Engineer: The target is a bacterial PIN domain-containing protein: MNLFFDTSALVKYFHIEEGTEQVTALIHDSDHEVWILGLARTEFISALFKKYRTRVIDSEQLDLAIAGFEVEYTTFNVEPLSPSVTREAEELLKKYGKYEGLRTLDALHLGGFRLLADEGWVFVSADEVLCNTARLEGFKVINPCSQNESSN

The starting nanobody, numbered sequentially along the chain, is: QVQLVESGGGSVQAGGSLRLSCAASGSTSGIRVVGWFRQAPGKEREGVAALFPLIDKTYYADSVKGRFTVSLDNAKNTVYLQMNSLKPEDTALYYCAAIGAFATNFLTSGDFSYWGQGTQVTVSA

Co-folded model of the target and the binder:
Amino acid sequence: MNLFFDTSALVKYFHIEEGTEQVTALIHDSDHEVWILGLARTEFISALFKKYRTRVIDSEQLDLAIAGFEVEYTTFNVEPLSPSVTREAEELLKKYGKYEGLRTLDALHLGGFRLLADEGWVFVSADEVLCNTARLEGFKVINPCSQNESSN
Amino acid sequence: QVQLVESGGGSVQAGGSLRLSCAASGSTSGIRVVGWFRQAPGKEREGVAALFPLIDKTYYADSVKGRFTVSLDNAKNTVYLQMNSLKPEDTALYYCAAIGAFATNFLTSGDFSYWGQGTQVTVSA
Repeated sequence: MNLFFDTSALVKYFHIEEGTEQVTALIHDSDHEVWILGLARTEFISALFKKYRTRVIDSEQLDLAIAGFEVEYTTFNVEPLSPSVTREAEELLKKYGKYEGLRTLDALHLGGFRLLADEGWVFVSADEVLCNTARLEGFKVINPCSQNESSN
Repeated sequence: QVQLVESGGGSVQAGGSLRLSCAASGSTSGIRVVGWFRQAPGKEREGVAALFPLIDKTYYADSVKGRFTVSLDNAKNTVYLQMNSLKPEDTALYYCAAIGAFATNFLTSGDFSYWGQGTQVTVSA
């Protein structure tokens, strides 16, 4: 099964919080292919440095997290942030920016997914607003933090 | 499934040493962090040391830095905690724990997936 993670879901693999157990199980299932947009790498690095600045982690923990991410990243299928992804994101913003409040970074992740997705692909996000937008677009969605996340 | 079994606990006088073992069995290839935790009577459980097999790194809480050392014997699937210069404050039930997530907050969160039964360490003055 092809699973496309946005950054909100991906970070749960690297920081123990609500949804970590489910994200870990999804990533470790040998029948799953993990996909991310290249932007997710940039966003993850930014989030780690914020945790350092806000004293959530120390300098040694920051270095460990970066080293761990670099190794795990080699196992992910990475879609580049291409002009085609940007075009998909703009179309989604025109459709969902007014009432659903879709913003640039979320639109890039969903646009990257829309460009790649085929039958059976799943969008994975811990952002319920983004999950709802993905459902409106007709996509299968997993929210690792949802109490009613998917009976199907 | 992963099973963890601690051993090597006991009583020692202050300044002494002990080596704890955590033998792992089952599906261990997915483990990203092995943590040592301890719980003293009347206190919350706290993380003291961690091993990251994937990147071959270790991390120590400030209270044990320079005194405790974590190591891995891959052939035996066993993680060791060498405890030197023990103090009465180190008296606790020591647990080995493991998780498949590459957890950046490994010592401040005790929500690991697999836990051993614990082994008692008692340090007398």

Analyst: All structures and binding effects here are computed predictions, not measurements.

Engineer: Binder T104 in CDR3 hydrogen-bonds to the target's F14 and H15 and rests against A65. Would T104V loosen the grip?

Analyst: No, the predicted grip tightens. Valine gives up the H15 bond but keeps the backbone pairing with F14, adds a backbone bond to target Q61, and packs against Q61, L64 and A65. A methyl probably suits this partly nonpolar patch better than threonine's hydroxyl. T104V joins the parent sequence.

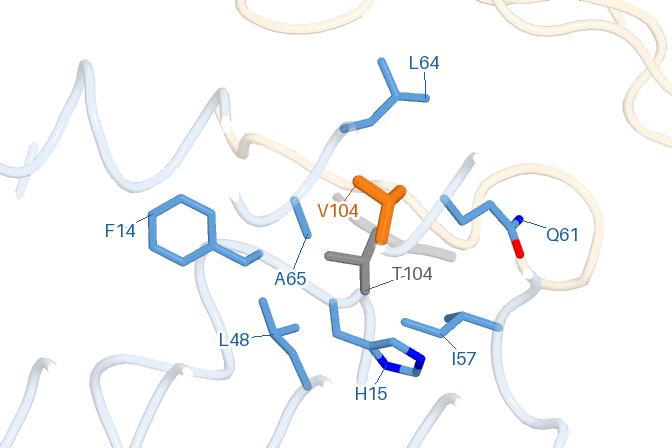
T104V near target F14, H15, Q61, L64 and A65, with the old side chain gray, the new one orange and target residues blue. Throughout, dashed lines are the polar contacts of just the one model drawn; some don't hold up in repeat predictions, and the text doesn't count them.

Engineer: Binder G30 grazes target H28, I99 touches I16, and G100's backbone bonds to Y13 and H28. How would binding shift with G30I/I99A/G100L?

Analyst: It is predicted to weaken sharply. I30 reaches target T24 and H28, but A99 leaves I16, and L100 trades its backbone bonds for contact with E21. The added bulk may displace CDR3, though no single mutation can be blamed.

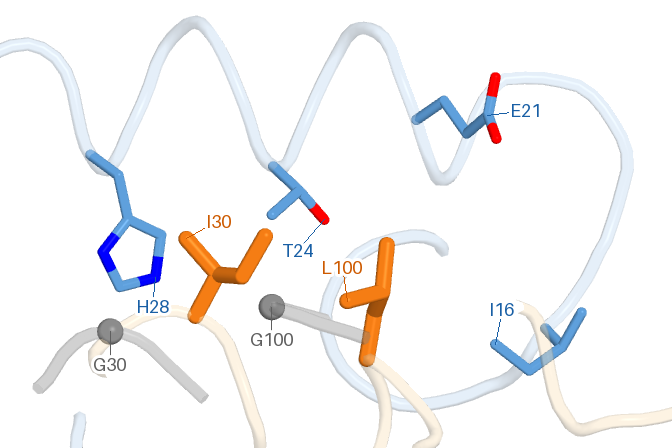
G100L and G30I near target I16, E21, T24 and H28.

Engineer: Binder R32 bonds to target Y13 and forms a salt bridge with E72, L54 covers V71 and E72, and N105 bonds to H15 and I16. Is R32K/L54A/N105D harmful or helpful?

Analyst: Very harmful, in the model. K32 keeps the salt bridge without the Y13 bond, A54 hardly reaches V71, and D105 loses the H15 bond. Binder V104 also loses its backbone pairing with target F14. These losses probably add up.

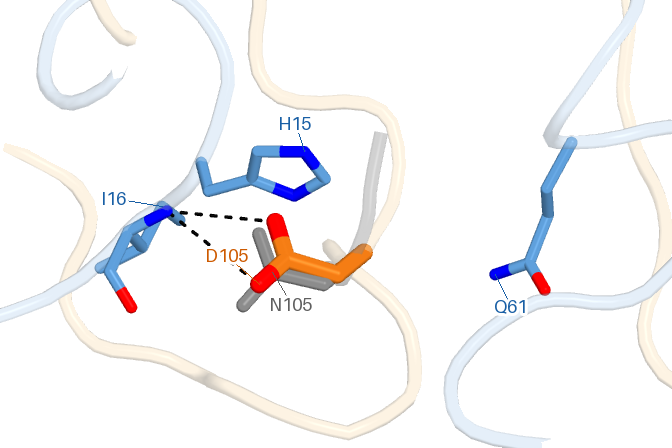
N105D near target H15, I16 and Q61.

Engineer: Binder Y59 bonds to target D58 and lies across E60, Q61 and L64, while A103 and S109 touch I16. Is Y59N/A103M/S109V bad news?

Analyst: Yes, predicted binding suffers badly. N59 offers only a hydrogen bond to target E60, M103 gains no new partner, and V109 leaves I16. Losing the broad aromatic ring is a plausible cause, although it isn't tested alone.

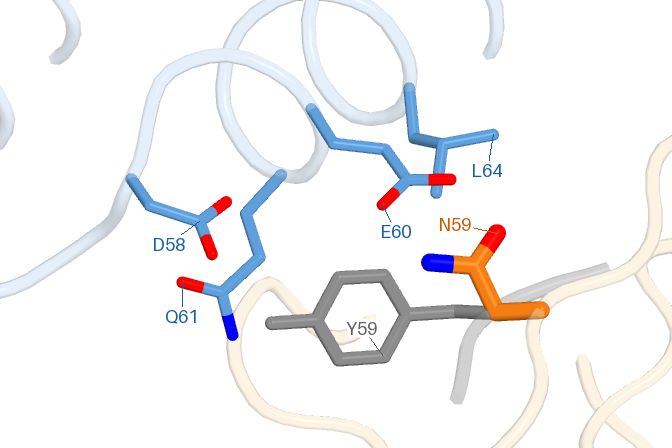
Y59N near target D58, E60, Q61 and L64.

Engineer: Binder V104 sits against target Q61, L64 and A65, while G30 and D111 only brush H28 and I16, respectively. Does G30A/V104I/D111T hurt binding?

Analyst: Yes, the predicted loss is large. A30 and T111 now pack against those partners, and I104 keeps its backbone bonds but turns from L64 toward target F14, H15 and K51. In CDR2, L54 loses target E72 and Y59 loses packing with D58. Isoleucine may be too large to preserve the fit.

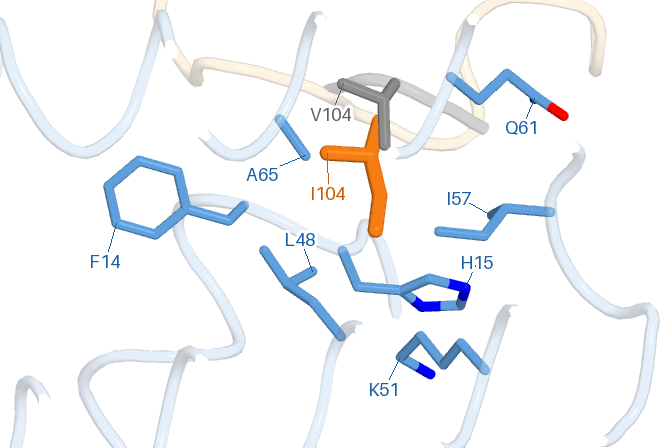
V104I near target F14, H15, K51, Q61 and A65.

Engineer: Binder G100 holds target Y13 and H28 through its backbone. Would G100L alone cost any grip?

Analyst: Yes, the modelled grip loosens. Leucine keeps both bonds and adds packing on H28, yet binder Y59 stops packing against target D58, Q61 and L64. A side chain here probably tilts the nanobody, sacrificing contact elsewhere.

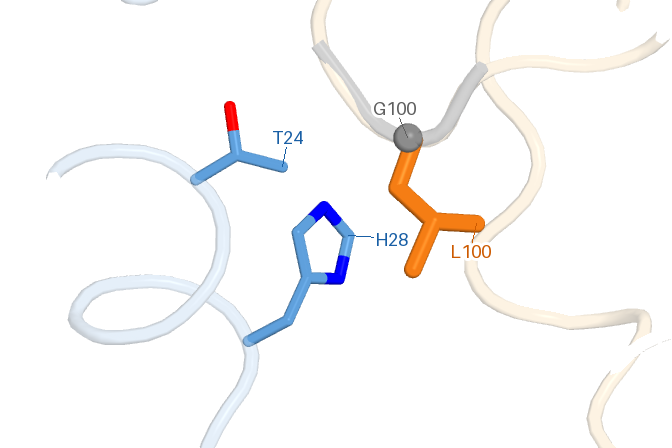
G100L near target T24 and H28.

Engineer: Binder L54 touches target V71 and E72, and K57 touches L64. F102 pairs backbones with Y13 and packs against F14 and G68. What would L54H/K57M/F102K do to binding?

Analyst: It would likely weaken greatly. The model finds no reliable binding arrangement, so the new contacts are unknown. Putting a charge into F102's largely nonpolar site could be costly, but that is only an inference.

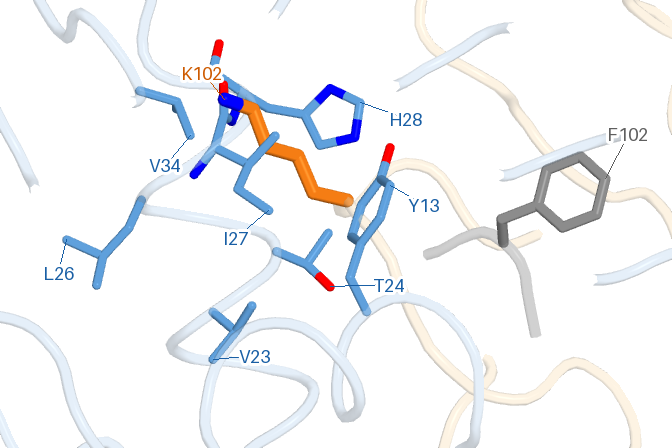
F102K, with the variant laid onto the parent's pose, near target Y13, T24, I27 and H28.

Engineer: Binder G30 skims target H28, L54 meets V71 and E72, and G100 bonds to Y13 and H28. Does G30R/L54V/G100L help or harm the complex?

Analyst: It does considerable predicted harm. R30 bonds to target H28's backbone, but V54 loses E72 and L100 loses the Y13 bond. Binder Y59 also lets go of target D58 and Q61. G100L is unfavorable alone, so it probably contributes.

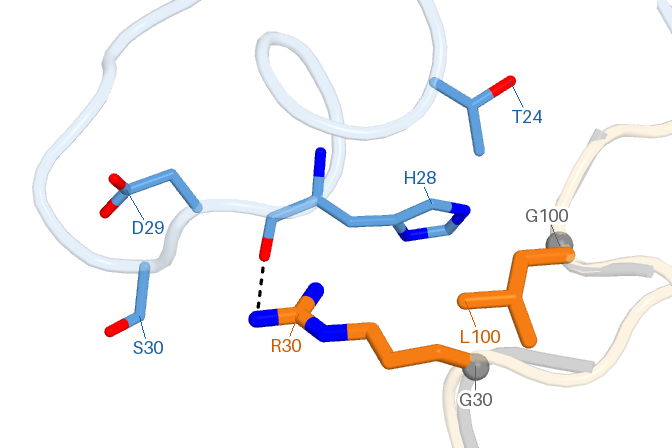
G100L and G30R near target T24, H28 and D29.

Engineer: Binder T58 lightly touches target E60, V104 pairs with F14 and packs against L64 and A65, and F112 touches I16. Is T58E/V104Q/F112Y bad news for binding?

Analyst: Yes, expected binding falls steeply. E58 and Y112 make no lasting contact. Q104 bonds to target H15 and reaches I57, but loses F14, L64 and A65. A long polar side chain seems poorly suited there, and binder E58 may also be repelled by target E60.

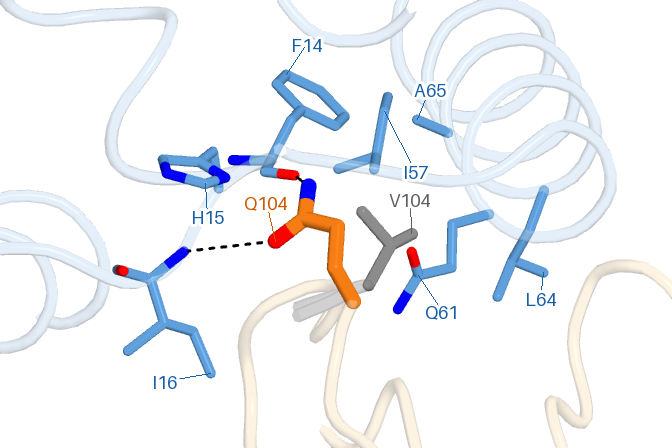
V104Q near target F14, H15, I57, Q61, L64 and A65.

Engineer: Binder A101 nestles against target Y13 and T24. Does A101L hurt?

Analyst: Yes, it severely hurts predicted binding. Leucine retains Y13 but loses T24. Binder R32 loses its Y13 bond, and F102 takes over target V71 and E72 from L54. The site probably has room only for a small side chain.

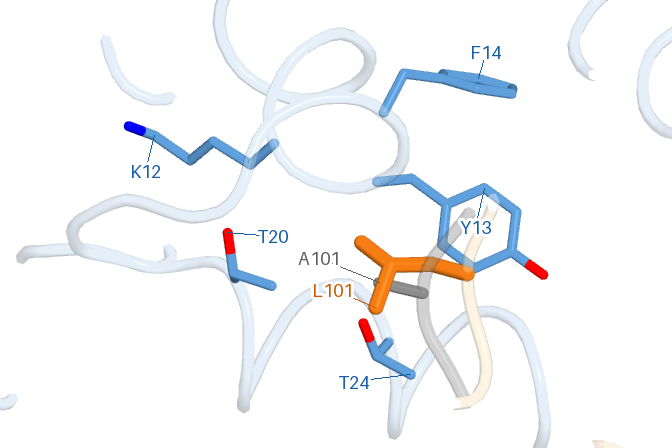
A101L near target Y13, F14, T20 and T24.

Engineer: Binder N105 bonds to target H15 and I16, S109 touches I16, and G30 lies at the edge of H28. Would G30I/N105G/S109A slacken the hold?

Analyst: Yes, the computed hold is much looser. I30 packs against target H28, but G105 loses its hydrogen bonds, and both A109 and binder F112 leave I16. Removing asparagine probably frees this stretch of CDR3 from the target's loop.

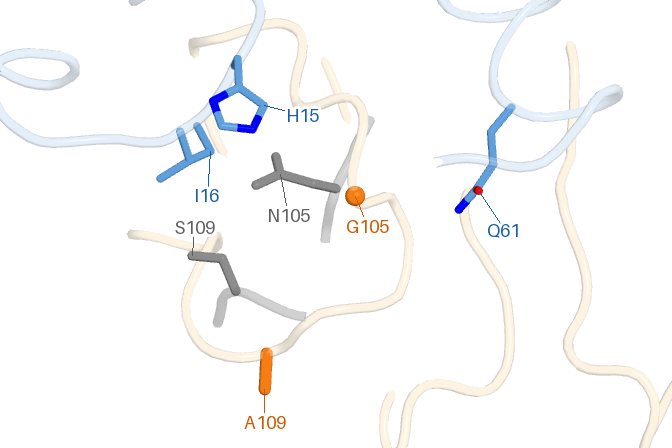
N105G and S109A near target H15, I16 and Q61.

Engineer: Binder L54 rests on target V71 and E72, T108 has no stable partner, and F112 touches I16. How would binding respond to L54I/T108E/F112A?

Analyst: It is predicted to strengthen. I54 keeps both contacts, while E108 and binder Y59 gain hydrogen bonds to target Q61. A112 leaves I16, which binder D111 now packs against, and binder K65 loses its salt bridge with target E60. The bonding around Q61 may explain the gain, but the mutations' effects can't be separated. All three enter the parent sequence.

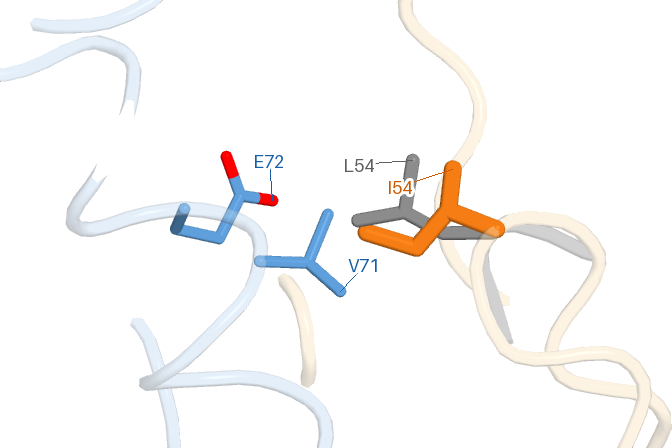
L54I near target V71 and E72.

Engineer: Binder F52 touches target L64, I54 covers V71 and E72, and I99 touches I16. Is F52I/I54W/I99F helpful or harmful?

Analyst: Strongly harmful, by prediction. Each keeps its partners, and W54 adds target G68. However, binder Y59 loses its Q61 bond and D58 packing, and R32 loses packing with target E72. The larger rings may prop the surfaces apart.

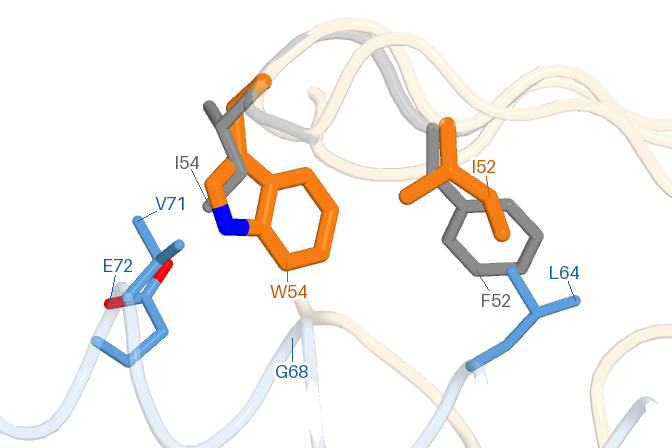
I54W and F52I near target L64, G68, V71 and E72.

Engineer: Binder F52 contacts target L64, G100 bonds to Y13 and H28, and D111 rests on I16. Does F52V/G100I/D111W spell trouble?

Analyst: Yes, modelled binding drops heavily. V52 still meets target L64, and W111 spreads onto T20 and E21. I100 packs against T24 and H28 but loses the H28 bond, while binder Y59 releases target D58. Bulk at position 100 again seems to disturb CDR2.

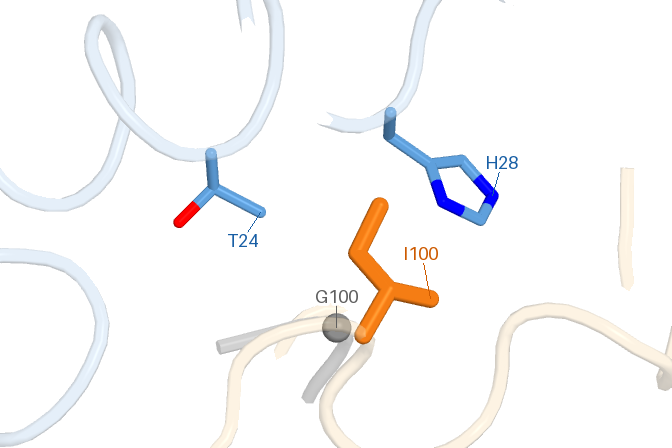
G100I near target T24 and H28.

Engineer: Binder G30 brushes target H28, R32 engages Y13 and E72, and F102 sits among Y13, F14 and G68. Does G30S/R32K/F102L hurt binding?

Analyst: No, predicted binding is essentially unchanged. S30 still only brushes H28, and K32 keeps the E72 salt bridge but loses the Y13 bond. L102 preserves phenylalanine's contacts and adds target E72. Keeping the charge and the nonpolar packing probably suffices, though gains could mask losses. The parent sequence stays.

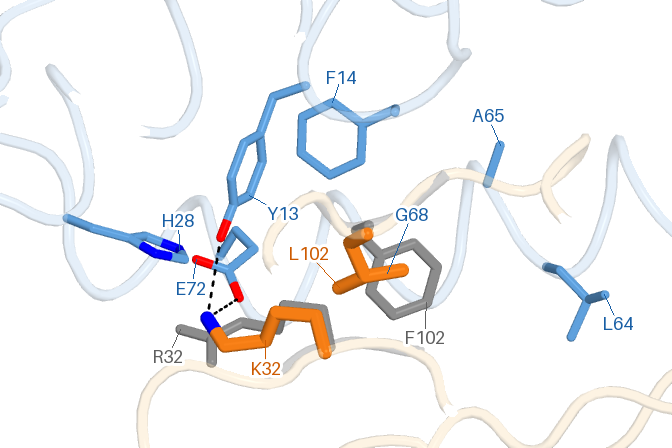
F102L and R32K near target Y13, F14, G68 and E72.

Engineer: Which design comes out best overall?

Analyst: The one carrying L54I/T104V/T108E/F112A, which has a confidently modelled interface and is predicted to bind far better than the start: QVQLVESGGGSVQAGGSLRLSCAASGSTSGIRVVGWFRQAPGKEREGVAALFPIIDKTYYADSVKGRFTVSLDNAKNTVYLQMNSLKPEDTALYYCAAIGAFAVNFLESGDASYWGQGTQVTVSA

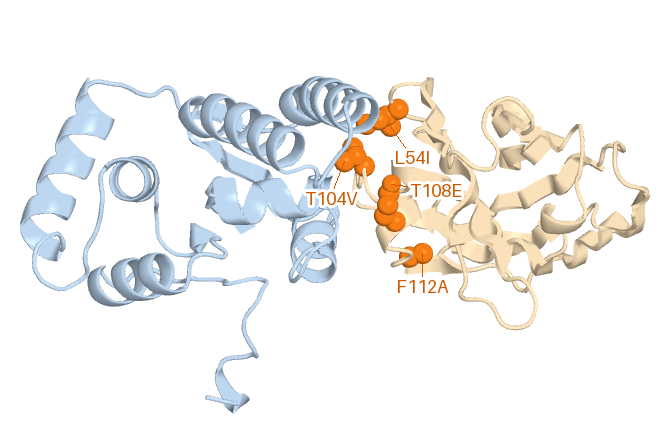
The final complex, with the target pale blue, the binder pale orange and side chains differing from the start as orange spheres.

Engineer: What does this target want from a binder?

Analyst: The predictions favor a CDR3 whose backbone lies close along target Y13 and F14. Single mutations support glycine at binder position 100, alanine at 101 and valine at 104. Combined variants suggest, less firmly, a hydrophobic phenylalanine or leucine at 102, and asparagine at 105 to bond with target H15 and I16.

On the target's D58 to E72 face, they favor binder Y59 across D58, Q61 and L64, a medium aliphatic side chain at 54 against V71, a positive charge at 32 for E72, and possibly glutamate at 108 for Q61. They disfavor bulk at binder positions 100 and 101, and probably larger side chains at 104 or a charge at 102. Extra local contact tends not to pay when it pulls Y59 off the target.